Client: The target is the ribosomal silencing factor RsfS from Planctomycetota: MAKTKNTAHSTTAPGCKNAAQSPSAVGADSQALAVRFAKLAQERNAEDILVLDLRGVSPITNFFVIGTGTSSRQIAALADELQSLGKELDNKVWKSAGLGVGDWVVLDFVDVVVHLFNQDLRKHYDLELIWGEAPRIDWNG

My starting binder is this nanobody, numbered sequentially along its chain: EVQLVESGGGLVQAGESLRLSCAASGSLEDVDYIGWYRQPPGKQREGVAAILPLDLIIYAESVKGRFAISKANAKNTVYLQMNSLRPEDTAVYYCKVLKDRESYWGQGTQVTVSS

Backbone model:
């Protein structure tokens, strides 16, 4: 199985570089990134936006940012803007899925993974039954 | 269309292990996600583990560290390794595949953990 570690994560690894911060601060940059993504999604009228804290739940990433769009076009546009924002913040997307279809877009920024769902399909996928117990980050206030 | 058949369930003692298998009738390489769910006696169905797009894996809090999901694409099979089983893990276990905007479920396999 291929390693999931991103080299961009290594070159910008503020967590290791900034070990003098409190234990929660190891994930502070990725939490701030997740919050920035959630706020951009809100600005673009995504609905049902969640930031899930996966530290201690998933070994692969620190946060999920989840949002719902009403059309494939809205989802695609938001995905493009999220990728641009990540690049601006020196967190270029590592992998992505679903961009051509727009039903479920996944943007993997290594420490943060964004999931954008078509409104009509989100509940059909039953994913809330798995991640619904994950701690939530209060991203809006 | 995908047909799913779970196997590997049974009666075990607390602390023991089981490995569940879910055989798919077609390729698992082009599915959107694969998940394991369970329905405990008298309770609603709950999620256990999933392989999401980009091979991202998540687990329910109650099974983290004890269960491991994996897939063998060459065998069109998904596995759930269940270690350190507890009586509260007693449930019918279902696998689910999401493909082409449709959900496909297996018929389920019973796991019973006695104290």
């Amino acid at each position: 199985m291929a390693k999931t570690k991103n080299t961009a994560h290594s070159t910008t690894a503020p967590g290791c570089k900034n070990a003098a911060q409190s234990p929660s601060a190891v994930g502070a940059d990725s939490q701030a990134l997740a919050v920035r993504f959630a706020k951009l999604a809100q600005e673009r009228n995504a609905e049902d936006i969640l930031v899930l804290d996966l530290r201690g739940v998933s070994p692969i990433t620190n946060f999920f940012v989840i949002g719902t769009g009403t059309s494939s076009r809205q989802i695609a546009a938001l995905a493009d803007e999220l990728q641009s924002l990540g690049k601006e913040l020196d967190n270029k997307v590592w992998k992505s899925a679903g961009l051509g279809v727009g039903d479920w877009v996944v943007l993997d920024f290594v420490d943060v993974v964004v999931h954008l769902f078509n409104q009509d399909l989100r509940k059909h996928y039953d994913l809330e039954l798995i991640w619904g117990e994950a701690p939530r980050i209060d991203w809006n206030g | 269309e995908v047909q799913l058949v779970e196997s590997g369930g049974g009666l075990v003692q607390a602390g023991e292990s089981l490995r569940l298998s879910c055989a798919a009738s077609g390729s698992l390489e082009d599915v959107d996600y694969i998940g394991w769910y369970r329905q405990p006696p008298g309770k609603q169905r709950e999620g256990v583990a999933a392989i999401l797009p980009l091979d991202l894996i998540i687990y329910a809090e109650s099974v983290k560290g004890r269960f491991a999901i994996s897939k063998a694409n060459a065998k069109n099979t998904v596995y759930l390794q269940m270690n350190s089983l507890r009586p509260e893990d007693t449930a019918v276990y279902y696998c689910k595949v999401l493909k082409d905007r449709e959900s496909y479920w297996g018929q389920g396999t019973q796991v019973t953990v006695s104290s």

Consultant: Every structure and binding outcome here is a computational prediction, not a measurement.

Client: The binder's Pro53, in CDR2, rests against the target's Trp104 and Val106. Does Pro53Trp bind more tightly or more loosely than the starting baseline?

Consultant: Far more loosely, by prediction. No reliable bound arrangement emerges. A broad, rigid indole may simply not fit against these strand residues.

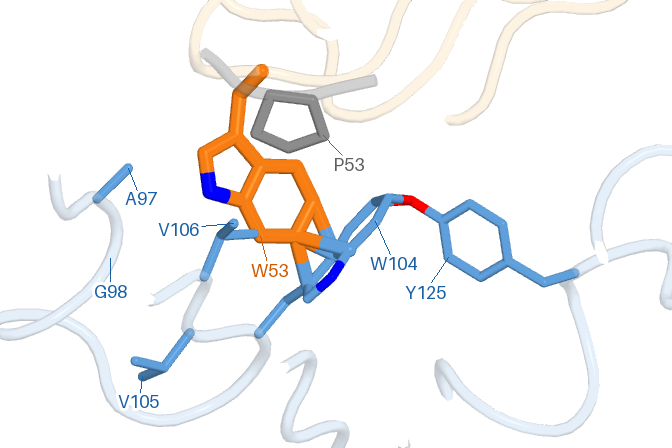
Pro53Trp near the target's Trp104 and Val106, with the old side chain gray, the new one orange and target residues blue. Each close-up shows one of several predicted models, with close polar atoms joined by dashes; only those that persist from model to model count as bonds in the text.

Client: Next door, the binder's Leu54 lies on the target's Lys95, Ser96, Ala97 and Val106. Could Leu54Gln cost some grip?

Consultant: Yes, the predicted grip loosens greatly, and the complex cannot be placed with confidence. This patch probably wants a nonpolar partner, and an amide would shed water there with little in return.

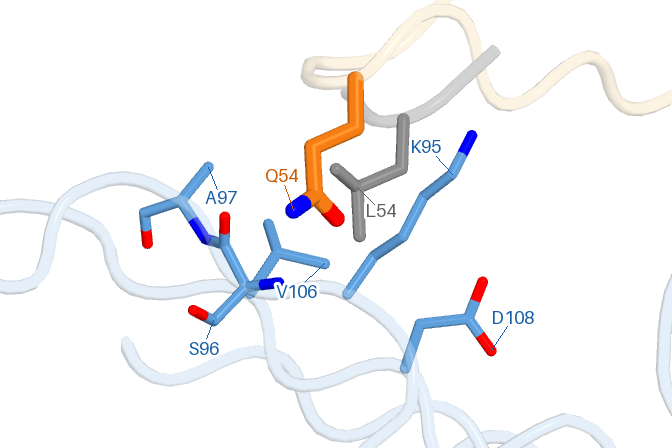
Leu54Gln beside the target's Lys95, Ser96, Ala97 and Val106.

Client: The binder's Leu56, also in CDR2, touches the target's Val113. Would Leu56Trp compromise the hold?

Consultant: Yes, severely, in the prediction. It gives no trustworthy binding geometry. My inference is that the space beside Val113 takes a leucine but not a double ring.

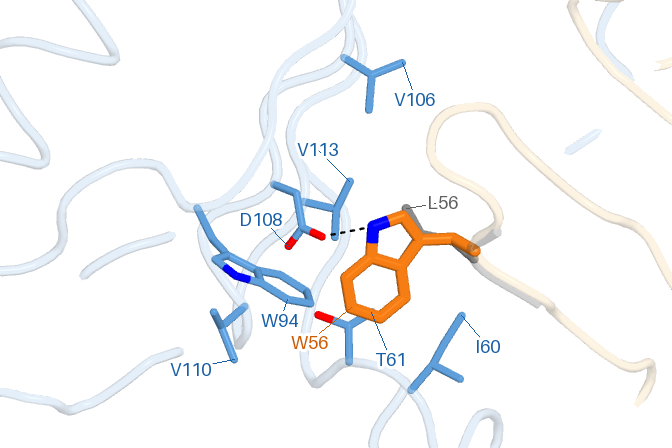
Leu56Trp with the target's Ile60, Val106 and Val113.

Client: The binder's Asp55 sits between those leucines and has no steady target contact. Is the Asp55Glu variant a better binder?

Consultant: No, it is predicted to be poorer. The glutamate only grazes the target's Lys3. The binder's Leu56 gains the target's Ile60, but its Tyr33 loses packing and a backbone hydrogen bond with the target's Tyr125, and its Tyr37 loses the target's Ile130. The longer side chain may shift how the binder sits, though the contacts don't show how.

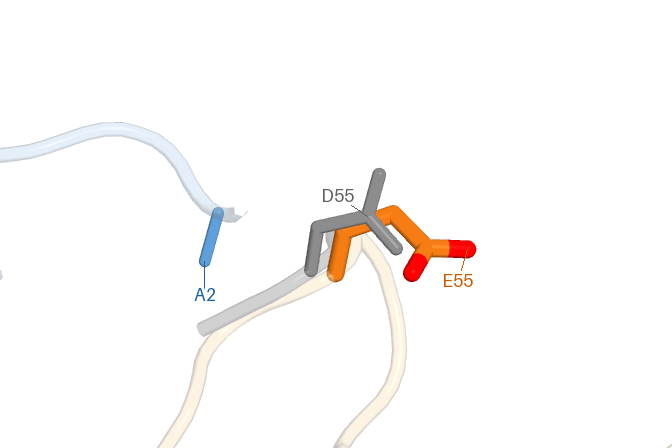
Asp55Glu with the target's Ala2.

Client: In CDR3, the binder's Lys96 hydrogen-bonds to the backbone of the target's His124 and Tyr125 and forms a salt bridge with Asp126. Does Lys96His make the binder less effective?

Consultant: Yes, it is expected to be far less effective, with no dependable docked structure. Histidine is shorter and mostly uncharged, so it probably cannot replace lysine's reach or its pairing with the acid.

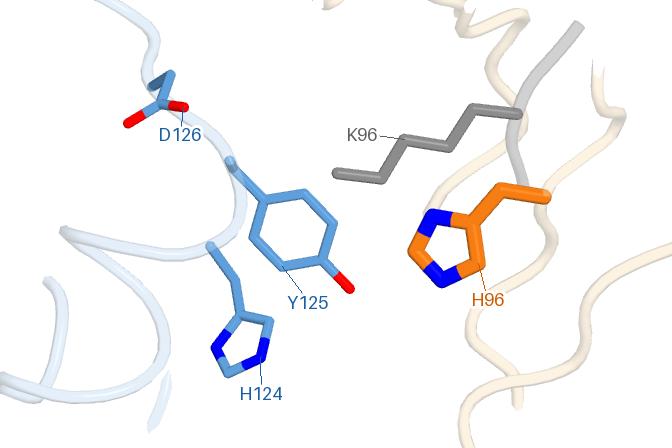
Lys96His near the target's His124, Tyr125 and Asp126.

Client: Back to the binder's Pro53, against the target's Trp104 and Val106. If we swap in Pro53Lys, does it hold on any differently?

Consultant: Yes, it is predicted to hold on better, and this becomes the baseline. Lysine keeps both contacts and adds the target's Ala97, while the binder's Ile58 picks up the target's Leu54. A slender, flexible chain can apparently lie along a surface that tryptophan does not suit.

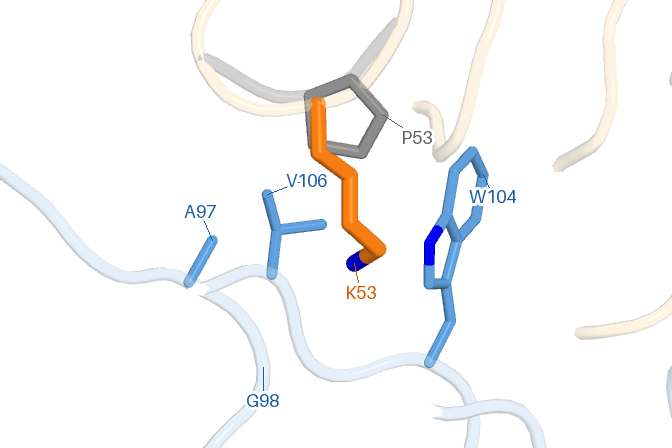
Pro53Lys with the target's Ala97, Trp104 and Val106.

Client: In this baseline, the binder's Leu98 in CDR3 leans on the target's Trp104. Is binding tighter or looser with Leu98Met?

Consultant: Tighter, as modelled, so Met98 joins Lys53 in the baseline. It settles against the target's His124 and Tyr125 instead. The binder's Glu61 gains the target's Ala134, although the new Ile58 contact goes, as does a backbone hydrogen bond from the binder's Arg101 to His124. Unbranched methionine probably adapts better to these helix rings.

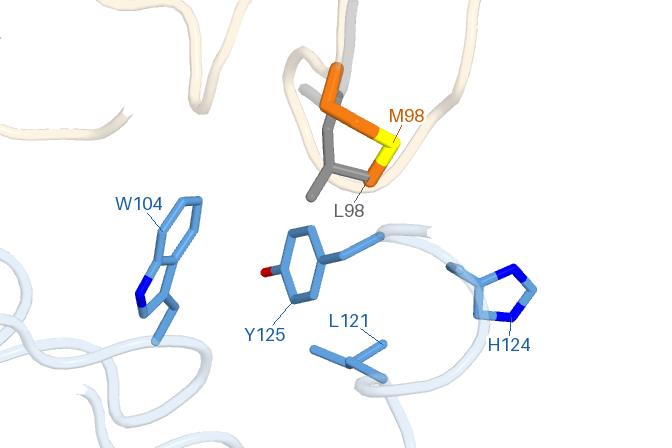
Leu98Met among the target's Trp104, Leu121, His124 and Tyr125.

Client: The binder's Asp32, in CDR1, also touches the target's Trp104. Could Asp32Asn weaken the grip?

Consultant: Yes, the computed grip loosens greatly, although asparagine still touches Trp104. The binder's Lys53, Ile57 and Tyr59 gain contacts, but its Tyr33 and Gly47 lose hydrogen bonds to the backbone of the target's Tyr125 and Leu129, and its Tyr37 stops packing on Asp126. The two side chains are nearly the same size, so the lost charge may alter how the binder sits.

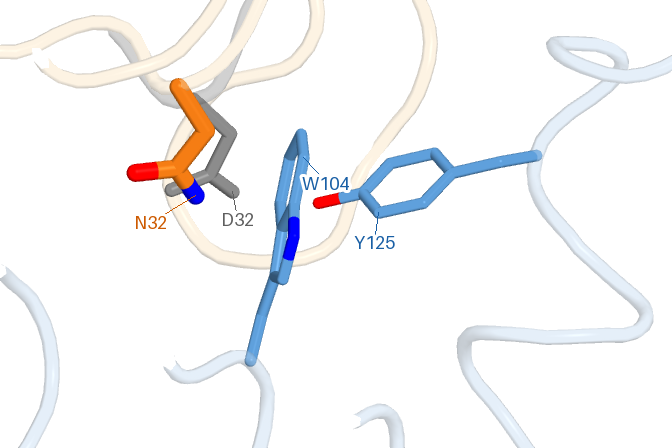
Asp32Asn beside the target's Trp104 and Tyr125.

Client: The binder's Tyr33, in CDR1, contacts the target's Trp104, Tyr125 and Leu127 and hydrogen-bonds to the Tyr125 backbone. Would Tyr33Ala compromise the hold?

Consultant: Unlikely; the predicted hold tightens, and Ala33 enters the baseline. Alanine keeps only Trp104. The binder's Tyr37 loses the target's Asp126, and its Lys96 loses the bond to His124. In exchange, the binder's Asp32 hydrogen-bonds to Tyr125, Lys53 bonds to the Trp104 backbone, and Met98 reaches Leu127. Removing the ring seems to let its neighbors close in, so a residue with many contacts can still be worth replacing.

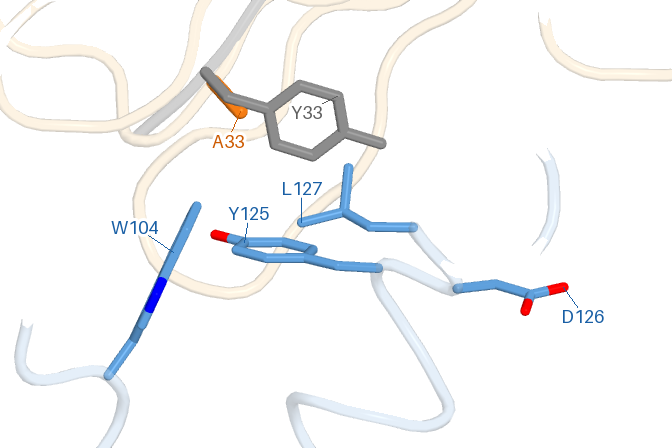
Tyr33Ala with the target's Trp104, Tyr125, Asp126 and Leu127.

Client: The binder's Lys99, in CDR3, only brushes the target's Tyr125. Is the Lys99Arg variant a better binder?

Consultant: No, the two are predicted to be on par, and the baseline keeps lysine. Arginine makes the same glancing contact, and exchanging long, positive side chains at the rim probably changes little.

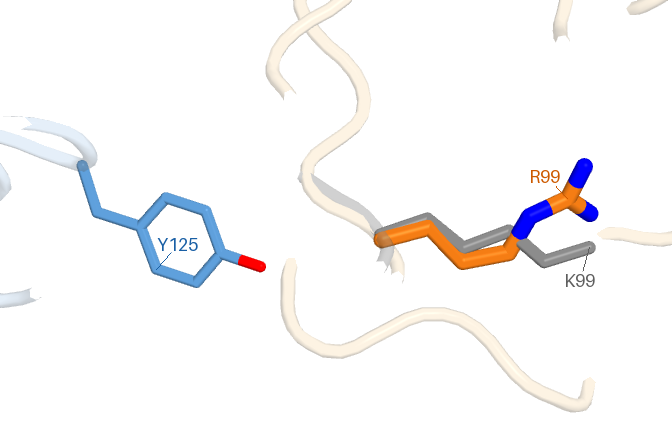
Lys99Arg near the target's Tyr125.

Client: The binder's Leu54 still covers the target's Lys95, Ser96, Ala97 and Val106. Does Leu54His make it less effective?

Consultant: Yes, far less effective by prediction, with no credible placement on the target. Like glutamine, histidine brings polar atoms to a patch that appears to prefer hydrocarbon.

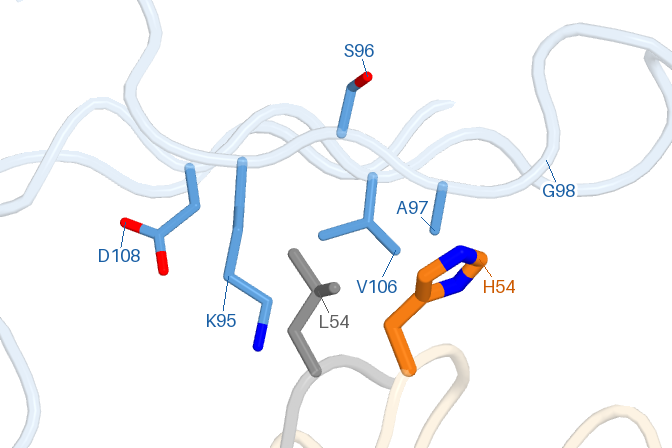
Leu54His against the target's Lys95, Ser96, Ala97 and Val106.

Client: The binder's Ser103, in CDR3, hydrogen-bonds to the target's His124 through both backbone and side chain. With Ser103Ala, does it hold on any differently?

Consultant: Yes, it is expected to lose some hold. Alanine scarcely reaches His124, and both bonds disappear. Without the hydroxyl, this end of the loop probably has too little to engage the helix.

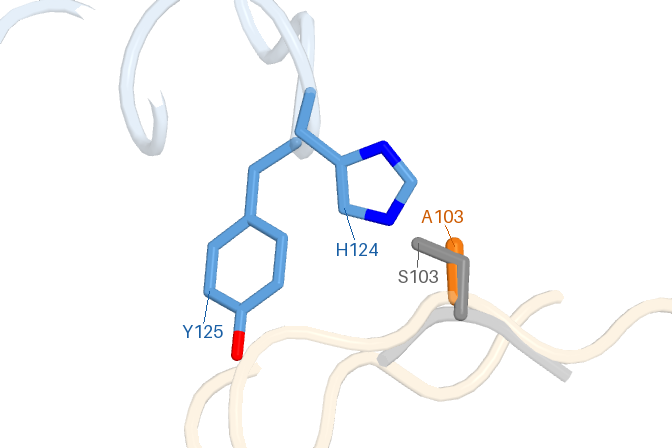
Ser103Ala near the target's His124 and Tyr125.

Client: What about Leu54Phe in the binder, where leucine meets the target's Lys95, Ser96, Ala97 and Val106? Tighter or looser?

Consultant: Looser, as modelled, though less drastically than with glutamine or histidine. Phenylalanine keeps all four contacts and adds the target's Asp108, but the binder's Lys53 loses Ala97. Nonpolar character seems to preserve the docking, while the larger ring may crowd its neighbor.

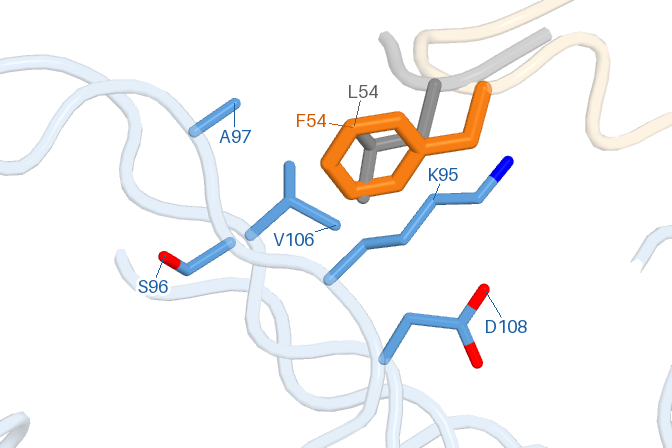
Leu54Phe with the target's Lys95, Ser96, Ala97, Val106 and Asp108.

Client: The binder's Met98 now lies against the target's Tyr125 and Leu127. Could Met98Trp cost some grip?

Consultant: Yes, the predicted grip loosens greatly. Tryptophan keeps both contacts and even hydrogen-bonds to the Tyr125 backbone, but the binder's Ser103 loses its backbone bond to the target's His124. The bulk may displace CDR3, although the contacts hardly explain so large a drop.

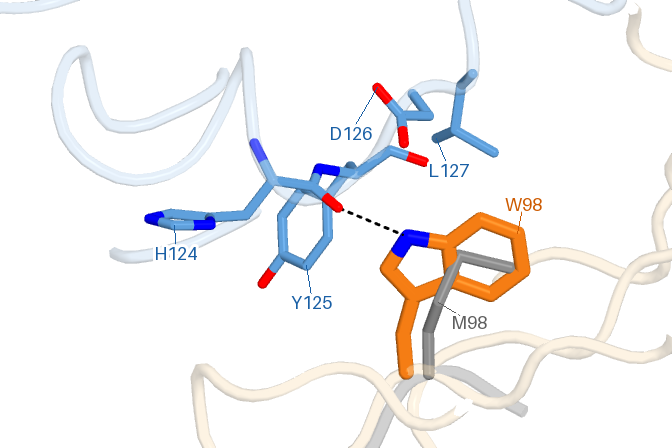
Met98Trp beside the target's His124, Tyr125, Asp126 and Leu127.

Client: Returning to the binder's Ser103 and its hydrogen bonds to the target's His124, would Ser103Thr compromise the hold?

Consultant: Unlikely; the computed hold stays about the same, and serine remains. Threonine rests against the target's His124 and Tyr125 without those bonds. Its extra packing may compensate in a way that alanine cannot.

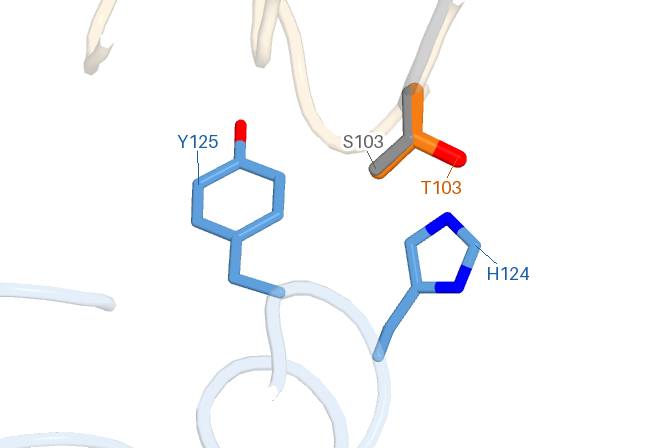
Ser103Thr with the target's His124 and Tyr125.

Client: Which design comes out best overall?

Consultant: The one carrying Tyr33Ala, Pro53Lys and Leu98Met. It is predicted to bind far better than the start, with a confidently modelled interface.

Its sequence is: EVQLVESGGGLVQAGESLRLSCAASGSLEDVDAIGWYRQPPGKQREGVAAILKLDLIIYAESVKGRFAISKANAKNTVYLQMNSLRPEDTAVYYCKVMKDRESYWGQGTQVTVSS

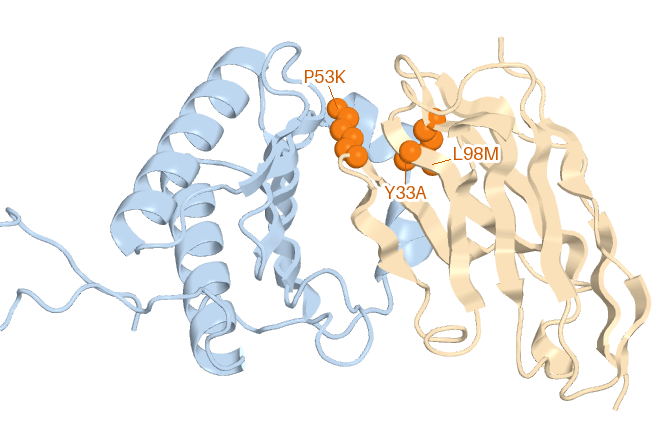
The whole final complex, with the target pale blue, the binder pale orange and the side chains that differ from the start as orange spheres.

Client: So what does this target want from a binder?

Consultant: The predictions favor covering two areas. On the target's strands, around Phe64, Ala97, Trp104, Val106 and Val113, they favor moderately sized aliphatic side chains from CDR2: leucine at 54 and 56 and a flexible lysine at 53. The binder's Leu52 and Ile58 pack here too, but are not varied.

Along the target's helical stretch from His124 to Leu127, they favor a small residue at binder position 33, an acidic Asp32 bonding to Tyr125, Lys96 reaching the backbone, and a pliable methionine at 98. Serine or threonine serves at 103, and lysine or arginine at 99. Also unvaried are the binder's Arg101, which forms a salt bridge with the target's Asp103, and its framework Tyr37 and Gly47, which meet Leu129.

In the binder, the predictions argue against tryptophan at 53, 56 or 98, polar or aromatic replacements at 54, asparagine at 32, histidine at 96, glutamate at 55 and alanine at 103. Overall, they favor side chains that leave their neighbors room to reach the target over those that merely add bulk.